The target is the growth inhibitor PemK from Rhodospirillales.

Target sequence: MEIPAPKVGHVIAYAYVWRQEYAAGQREGAKNRPCAIVLATARDNGGRLIVTVAPITHTPPSDPAAAVEIWPLTKKRLGLDGNRSWVIVDDLNVFTWPGFDLQPVPQRPETCLYGPLPGGLIRQIRAAIARCYPSAALSDRDV

Starting nanobody, numbered sequentially rather than by an antibody scheme: DVQLQASGGGSVQAGGSLRLSCVASQNISRFVSLGWYRQVPGSQRERVALIVLGNPTYAGSVEGRFTISRDNAKNSIYLQMNNLKPEDSAVYYCRATRRRDYWGQGTQVTVSS

Computed backbone of the complex, before any changes:
Amino acid sequence: MEIPAPKVGHVIAYAYVWRQEYAAGQREGAKNRPCAIVLATARDNGGRLIVTVAPITHTPPSDPAAAVEIWPLTKKRLGLDGNRSWVIVDDLNVFTWPGFDLQPVPQRPETCLYGPLPGGLIRQIRAAIARCYPSAALSDRDV
Amino acid sequence: DVQLQASGGGSVQAGGSLRLSCVASQNISRFVSLGWYRQVPGSQRERVALIVLGNPTYAGSVEGRFTISRDNAKNSIYLQMNNLKPEDSAVYYCRATRRRDYWGQGTQVTVSS
């Protein structure tokens, strides 16, 4: 599996851990899911990148302010299924790239990358995270 | 570790202005969240203004009067506080989050009527 450099706005396959699971002590993701990269920055002294991701789910959000829906055309371009999907913006994971929880895309096992979000959508997602902060959880997957 | 040094507090009359500064020991572009909280004795720290993934947010009580900004070259964040009111009197703390939270030691703001 080739692992590209991470970029803000890219959707990756990742073994995500939800905030409630993380708080209960879980450190391994139960399920591979698409996740959007919202931040990618160098460690001190230019080392490997630290990446923050938000999960994508088919579960309708109970609080619309804590989610951003992905449009059908964007989902088609990414190779995602036709079911409605949301980026959850109050539940985040942070890890050092590439990390052990990167997964192959189910239909394209040579890559972990589904593709890029449109610029407008990633800006909307990042703004929604800001509106939920500081109530958003940030789970450190490197521990 | 990340160290945060807050400064710029002081005493001012109501209607006046102050500018708070916070200098980080690391490149501030690496943080998910940067900003300011304040605390009066006997209360919990409350959010004043944050920059989250480049997006400023404000508590309703300060919106329109306070402006948060950053200078990546100086590893600094600022809080411009205009039209200050006695209820703005507090210790102001800068906070940064990357994997965990880092707090400055605070700077006192006192607004007299």
């Amino acid at each position: 599996m080739e692992i590209p450099a991470p970029k803000v706005g890219h959707v990756i396959a990742y073994a995500y851990v939800w905030r409630q699971e993380y708080a209960a002590g879980q450190r391994e993701g139960a399920k591979n899911r698409p996740c959007a990269i919202v931040l990618a920055t160098a460690r001190d002294n230019g080392g490997r990148l630290i990446v923050t991701v938000a999960p994508i789910t088919h579960t309708p959000p109970s609080d619309p302010a804590a989610a951003v829906e992905i449009w059908p055309l964007t989902k088609k371009r990414l190779g995602l299924d036709g079911n409605r999907s949301w980026v959850i913006v109050d539940d985040l994971n942070v890890f050092t790239w590439p990390g052990f929880d990167l997964q192959p895309v189910p239909q394209r096992p040579e890559t972990c990358l589904y593709g890029p979000l449109p610029g407008g959508l990633i800006r909307q997602i990042r703004a929604a995270i800001a509106r939920c902060y500081p109530s958003a959880a940030l789970s450190d997957r490197d521990v | 570790d990340v160290q945060l040094q807050a400064s710029g507090g002081g005493s001012v009359q109501a209607g006046g202005s102050l500018r708070l500064s916070c200098v980080a020991s690391q490149n501030i572009s690496r943080f998910v969240s940067l900003g300011w909280y304040r605390q009066v004795p006997g209360s919990q720290r409350e959010r004043v203004a944050l920059i989250v993934l480049g997006n400023p947010t404000y508590a309703g009580s300060v919106e329109g009067r306070f402006t948060i900004s950053r200078d990546n070259a100086k590893n600094s964040i600022y809080l411009q506080m205009n039209n200050l009111k006695p209820e703005d009197s507090a210790v102001y703390y800068c906070r940064a989050t990357r994997r965990r939270d880092y707090w400055g030691q605070g700077t006192q703001v006192t607004v007299s009527s």

All structures and outcomes here are computed predictions, and none has been tested by experiment.

## Round 1: L53Y

We began in the binder's CDR2, where Leu53 rested against the target's Val38, Leu39, Arg126 and Ile129, its backbone hydrogen-bonded to Arg126. With L53Y in place, predicted binding fell sharply from that of the starting design, our first reference. No reliable complex emerged. Tyrosine's large, rigid ring may not have fitted this mostly hydrophobic site.

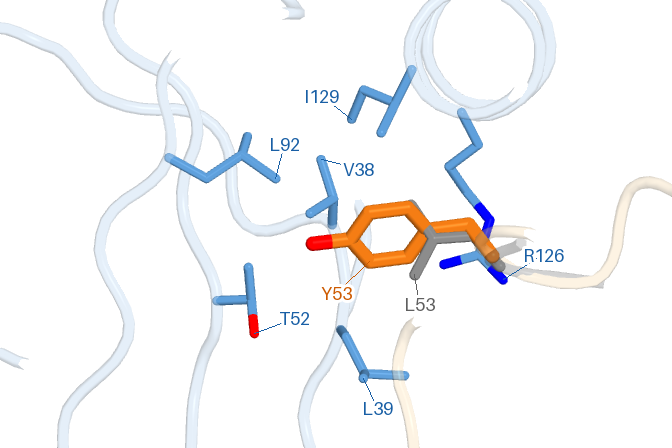
L53Y laid onto the reference pose near Val38, Leu39, Arg126 and Ile129, with the old side chain gray, the new one orange and target residues blue. Only one of the repeated predictions is pictured each time, with dashes for its possible hydrogen bonds; only those that persist from model to model count as bonds in the text.

## Round 2: S29R and L53M

Next, the same leucine became methionine, while CDR1's Ser29, which grazed the target's Leu39 and Thr41, became arginine. Bearing both mutations, the binder was predicted to bind much less strongly, and its placement was uncertain. Flexible methionine may have filled the site poorly, or arginine may have crowded it; the pair could not tell us which.

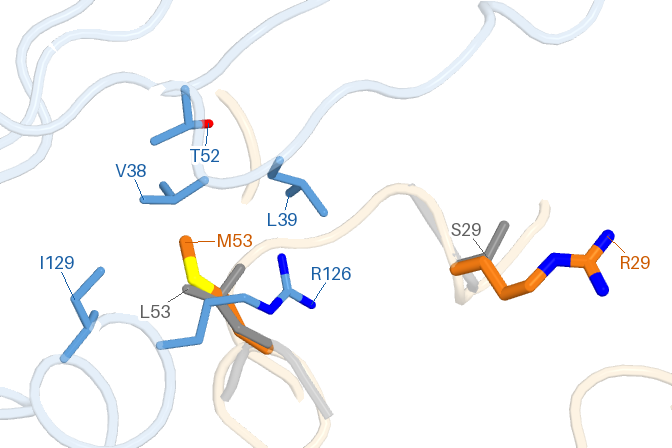
L53M and S29R with the target's Val38, Leu39, Thr52, Arg126 and Ile129.

## Round 3: R30E

R30E reversed a charge in CDR1. Arg30 had touched the target's Thr41, hydrogen-bonded to the backbone of Ala42 and Arg43, and formed a salt bridge with Asp44. The variant was predicted to be strongly affinity-lowering, and it had no dependable pose. Repulsion between glutamate and Asp44 was a plausible cause.

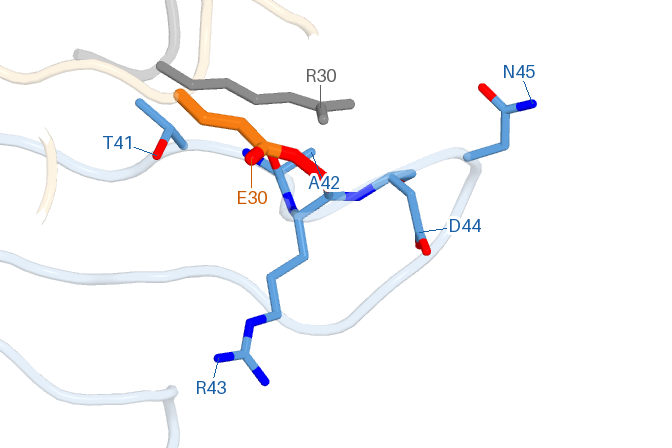
R30E beside the target stretch from Thr41 to Asn45.

## Round 4: R99Y

In CDR3, Arg99 lay against the target's Ile50 and Val94 and formed salt bridges with Asp140 and Asp142, despite the like-charged Arg43 nearby. The computed effect of R99Y was unfavorable for binding. Tyrosine only brushed Arg43, Val94 and Asp140, and the binder's Arg98 lost its contacts with Ala42 and Ile50. Pairing with the aspartates apparently outweighed any repulsion from Arg43.

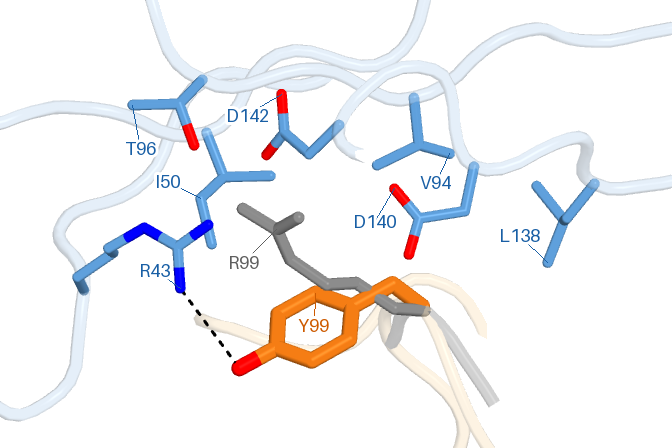
R99Y with the target's Arg43, Ile50, Val94, Asp140 and Asp142.

## Round 5: R30Y and S33G

Here two CDR1 residues changed: Arg30, with its contacts from Thr41 to Asp44, and Ser33, which leaned on the target's Tyr133. On this prediction, R30Y with S33G would make binding far weaker. No trustworthy pose was found. Tyrosine's bulk or glycine's flexibility could have been responsible.

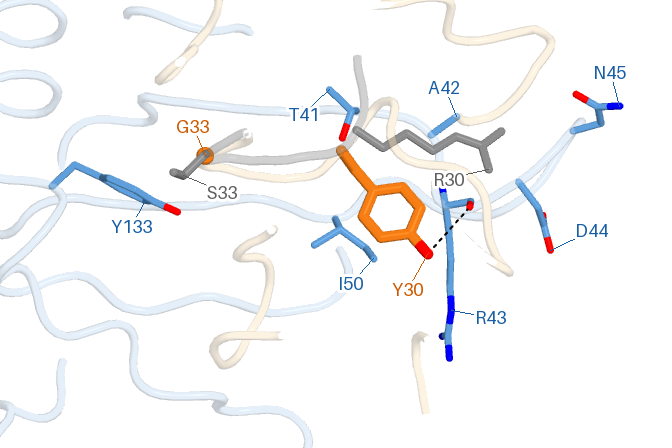
R30Y and S33G with the target's Thr41 to Asn45, Ile50 and Tyr133.

## Round 6: L53Q

L53Q put a polar amide where the binder's leucine met Val38, Leu39, Arg126 and Ile129. The predicted consequence was greatly weakened binding, with no convincing complex. Glutamine is close to leucine in size, which suggested that the site also demanded nonpolar character.

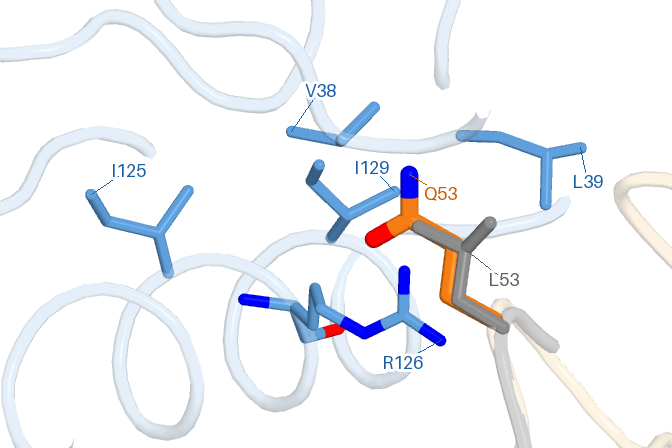
L53Q laid onto the reference pose near the target's Val38, Leu39, Arg126 and Ile129.

## Round 7: R30N

Then Arg30, salt-bridged to the target's Asp44, became a short, neutral asparagine. With R30N in place, predicted binding rose, and this became the reference. Asn30 kept the Thr41 contact and the hydrogen bond to Ala42's backbone, but no longer reached Arg43 or Asp44. The binder's Gln26 and Arg98 also lost hydrogen bonds, to Asp44 and Ala42 respectively. The contacts did not explain the gain, but the salt bridge was evidently dispensable.

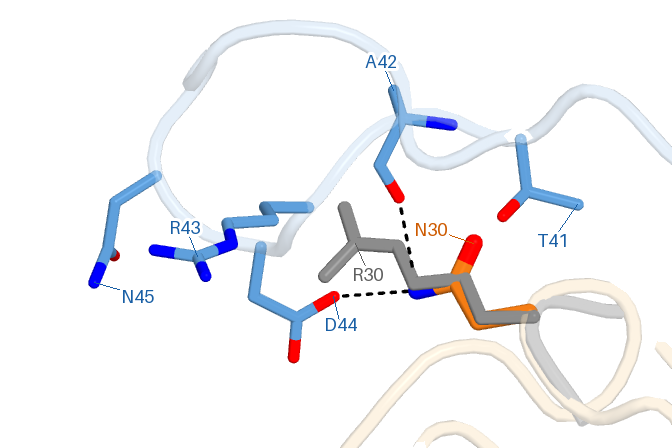
R30N beside the target's Thr41, Ala42, Arg43 and Asp44.

## Round 8: L53E

On this new reference, L53E placed an acid in leucine's site among the target's Val38, Leu39, Arg126 and Ile129. Bearing it, the binder was expected to bind far less strongly, and it could not be placed reliably. Any attraction to Arg126 probably failed to repay the cost of burying a charge.

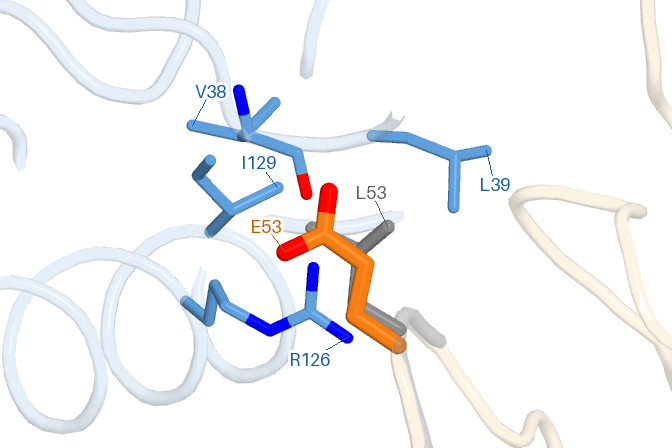
L53E laid onto the reference pose near the target's Val38, Leu39, Arg126 and Ile129.

## Round 9: Q26H

CDR1's Gln26, which now simply rested on the target's Asp44, became histidine. Variant Q26H was computed to be affinity-lowering. Yet His26 both touched and hydrogen-bonded to Asp44, and the binder's Arg98 gained a salt bridge there. Arg99 lost its packing against Asp140, perhaps the more valuable contact.

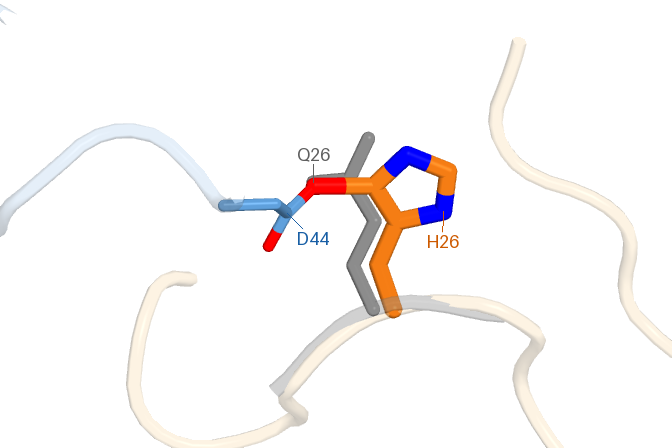
Q26H next to the target's Asp44.

## Round 10: S33P

S33P replaced the binder serine that lay against the target's Tyr133. The predicted effect was highly unfavorable for binding, and no credible pose remained. Proline restricts the backbone and lacks an amide hydrogen, so it may have distorted the end of CDR1.

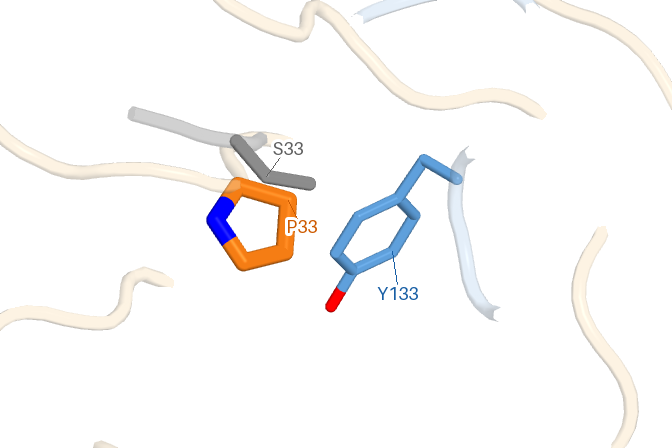
S33P next to the target's Tyr133.

## Round 11: N55D and R98Y

CDR2's Asn55 sat on the target's helical Ala127 and Ala130, and CDR3's Arg98 on Ile50. On this prediction, N55D with R98Y would make binding much weaker. Tyr98 still met Ile50, and the binder's Arg95 reached Tyr133, but Asp55 had no lasting contact. Binder residues Gln26, Leu53 and Thr57 slipped from Asp44, Val38 and Ala130 respectively. A charge facing the alanines may have loosened CDR2, though neither mutation was tried alone.

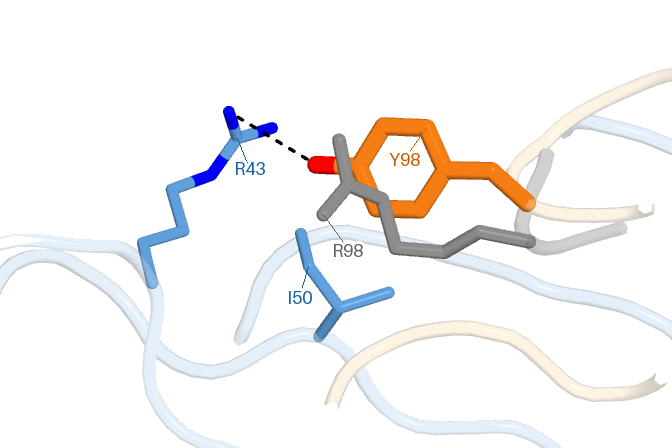
R98Y with the target's Arg43 and Ile50.

## Round 12: S33A

S33A removed just the hydroxyl from the binder serine touching the target's Tyr133. The predicted consequence was strengthened binding, and the mutation joined R30N in the reference. Ala33 still met Tyr133, while Asn30 lost its hydrogen bond to Ala42. A methyl group may have suited the aromatic ring better, without proline's backbone constraints.

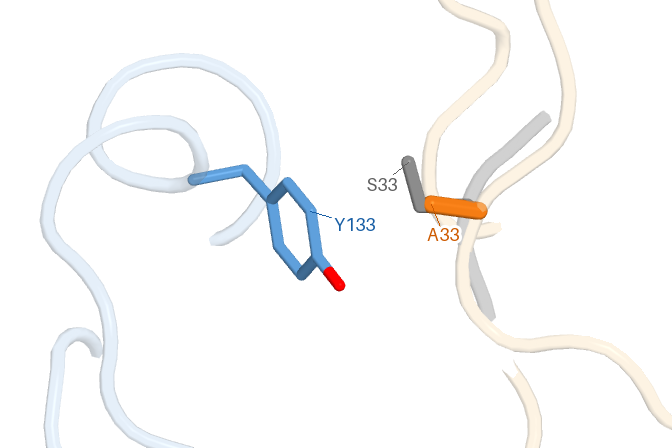
S33A next to the target's Tyr133.

## Round 13: N30H and V32F

In CDR1, Asn30 now touched only the target's Thr41, and Val32 only Thr52. With N30H and V32F in place, predicted binding rose, and both were carried forward. His30 stayed on Thr41, while Phe32 spread across Leu39, Thr52, Leu92, Ile129, Tyr133 and Leu138. The binder's Arg95 also gained a hydrogen bond to Tyr133. The ring plausibly filled a hydrophobic hollow that valine had left open, but its contribution was never separated from histidine's.

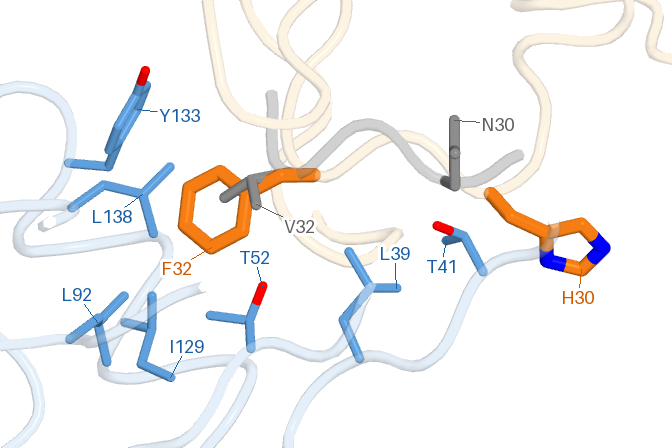
V32F and N30H with the target's Leu39, Thr41, Thr52, Leu92, Ile129, Tyr133 and Leu138.

## Round 14: T97R

CDR3's Thr97 made only glancing contact with the target's Tyr133 and Leu138. Bearing T97R, the binder was predicted to bind less strongly than the reference. Arg97 did settle against Leu138, but that nonpolar neighbor presumably offered nothing to satisfy its charge.

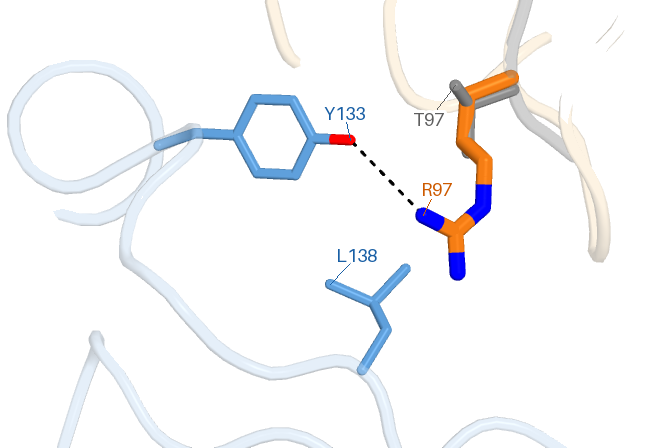
T97R with the target's Tyr133 and Leu138.

## Round 15: Q26H and N27R

Back in CDR1, Gln26 now just skimmed the target's Asp44, and Asn27 had no consistent partner. The variant combining Q26H and N27R was predicted to be affinity-lowering. His26 lay against Asp44, while Arg27 hardly reached it. The contacts left the decline unexplained, though it echoed Q26H alone.

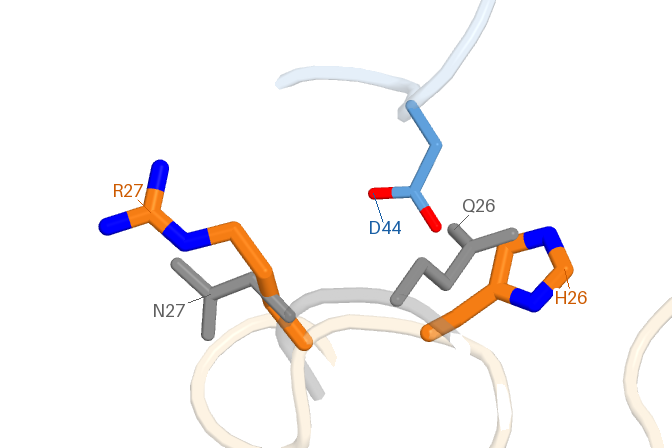
Q26H and N27R near the target's Asp44.

## Round 16: F31L

CDR1's Phe31, only lightly in touch with the target's Leu39, became leucine. The modelled effect of F31L was unfavorable for binding. Leu31 kept that faint contact, and the binder's Arg98 gained a salt bridge with Asp44. The interface offered no clear explanation; perhaps the ring had supported the loop's own shape.

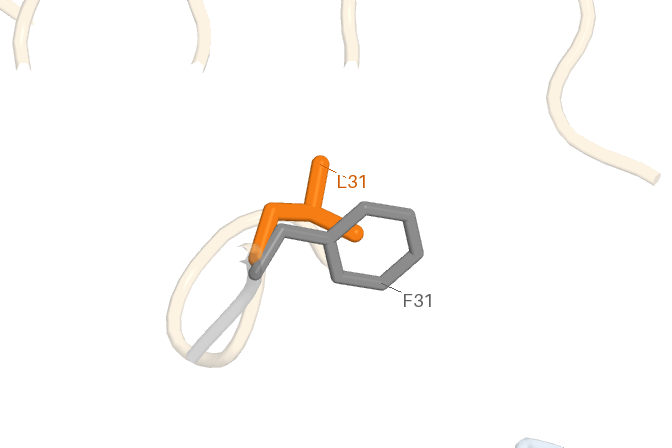
F31L, with no target residue close enough to be drawn.

## Round 17: L53D

With L53D, a short acid replaced the binder leucine nestled against Val38, Leu39, Arg126 and Ile129. On this prediction, the mutation would make binding far weaker, and no pose could be trusted. Aspartate resembles leucine in shape, so its charge was the likely obstacle.

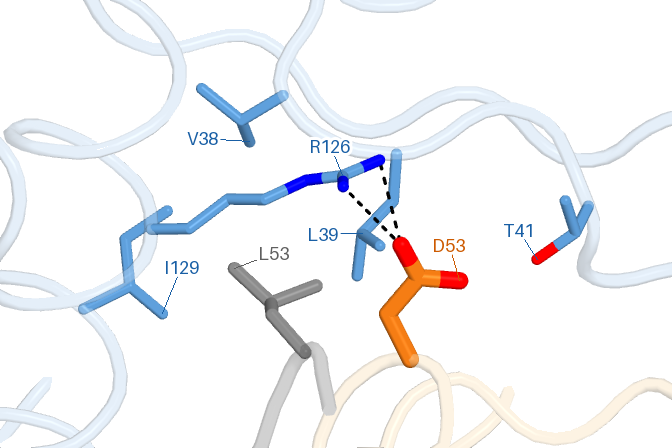
L53D with the target's Val38, Leu39, Thr41, Arg126 and Ile129.

## Round 18: L53S

L53S put a small, uncharged polar residue into that same site. The predicted consequence was severely weakened binding, again without a reliable complex. Serine probably left the target's hydrophobic surface uncovered.

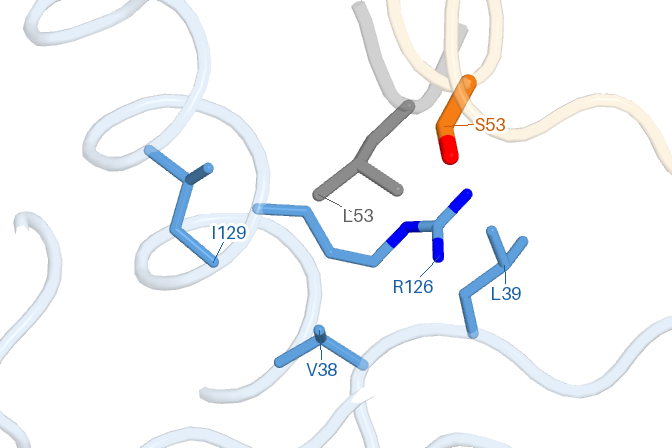
L53S laid onto the reference pose near the target's Val38, Leu39, Arg126 and Ile129.

## What this target wants

The best design was the round 13 reference, carrying R30H, V32F and S33A. It had a confidently modelled interface and was predicted to bind far better than the start.

Final sequence: DVQLQASGGGSVQAGGSLRLSCVASQNISHFFALGWYRQVPGSQRERVALIVLGNPTYAGSVEGRFTISRDNAKNSIYLQMNNLKPEDSAVYYCRATRRRDYWGQGTQVTVSS

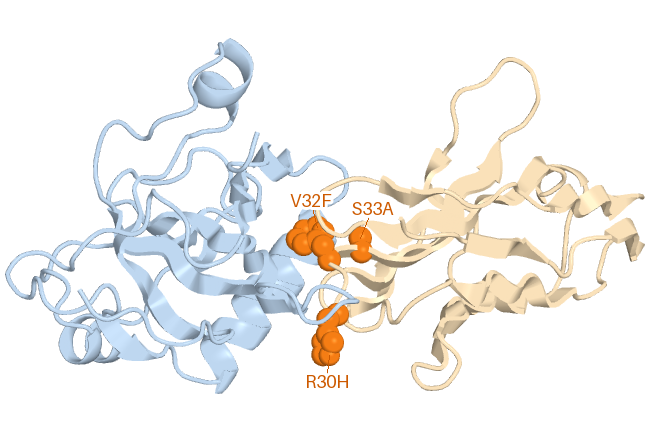
The whole final complex, with the target pale blue, the binder pale orange and side chains that differ from the start as orange spheres.

Above all, the predictions favored well-fitted nonpolar side chains on the target surface around Leu39, Ile129 and Tyr133. Binder position 53 wanted leucine: aromatic, polar and acidic replacements all fared badly, as did methionine alongside S29R. Next to it, the favored design had phenylalanine at 32, introduced together with His30, and alanine at 33. The binder's Leu50, Val52, Asn55 and Thr57 covered the target's Ala127, Ala130 and Tyr133, with Arg95 hydrogen-bonded to that tyrosine.

Charge was favored selectively. The binder's Arg99 was worth keeping opposite Asp140 and Asp142, whereas added contacts to Asp44 never came with a predicted gain. Position 30 accepted asparagine or histidine against Thr41.

The predictions argued against glutamate at binder position 30, proline at 33, arginine at 97, histidine at 26 and leucine at 31. Glycine at 33, aspartate at 55, arginine at 27 or 29 and tyrosine at 30 or 98 remained suspect, having been tried only in pairs.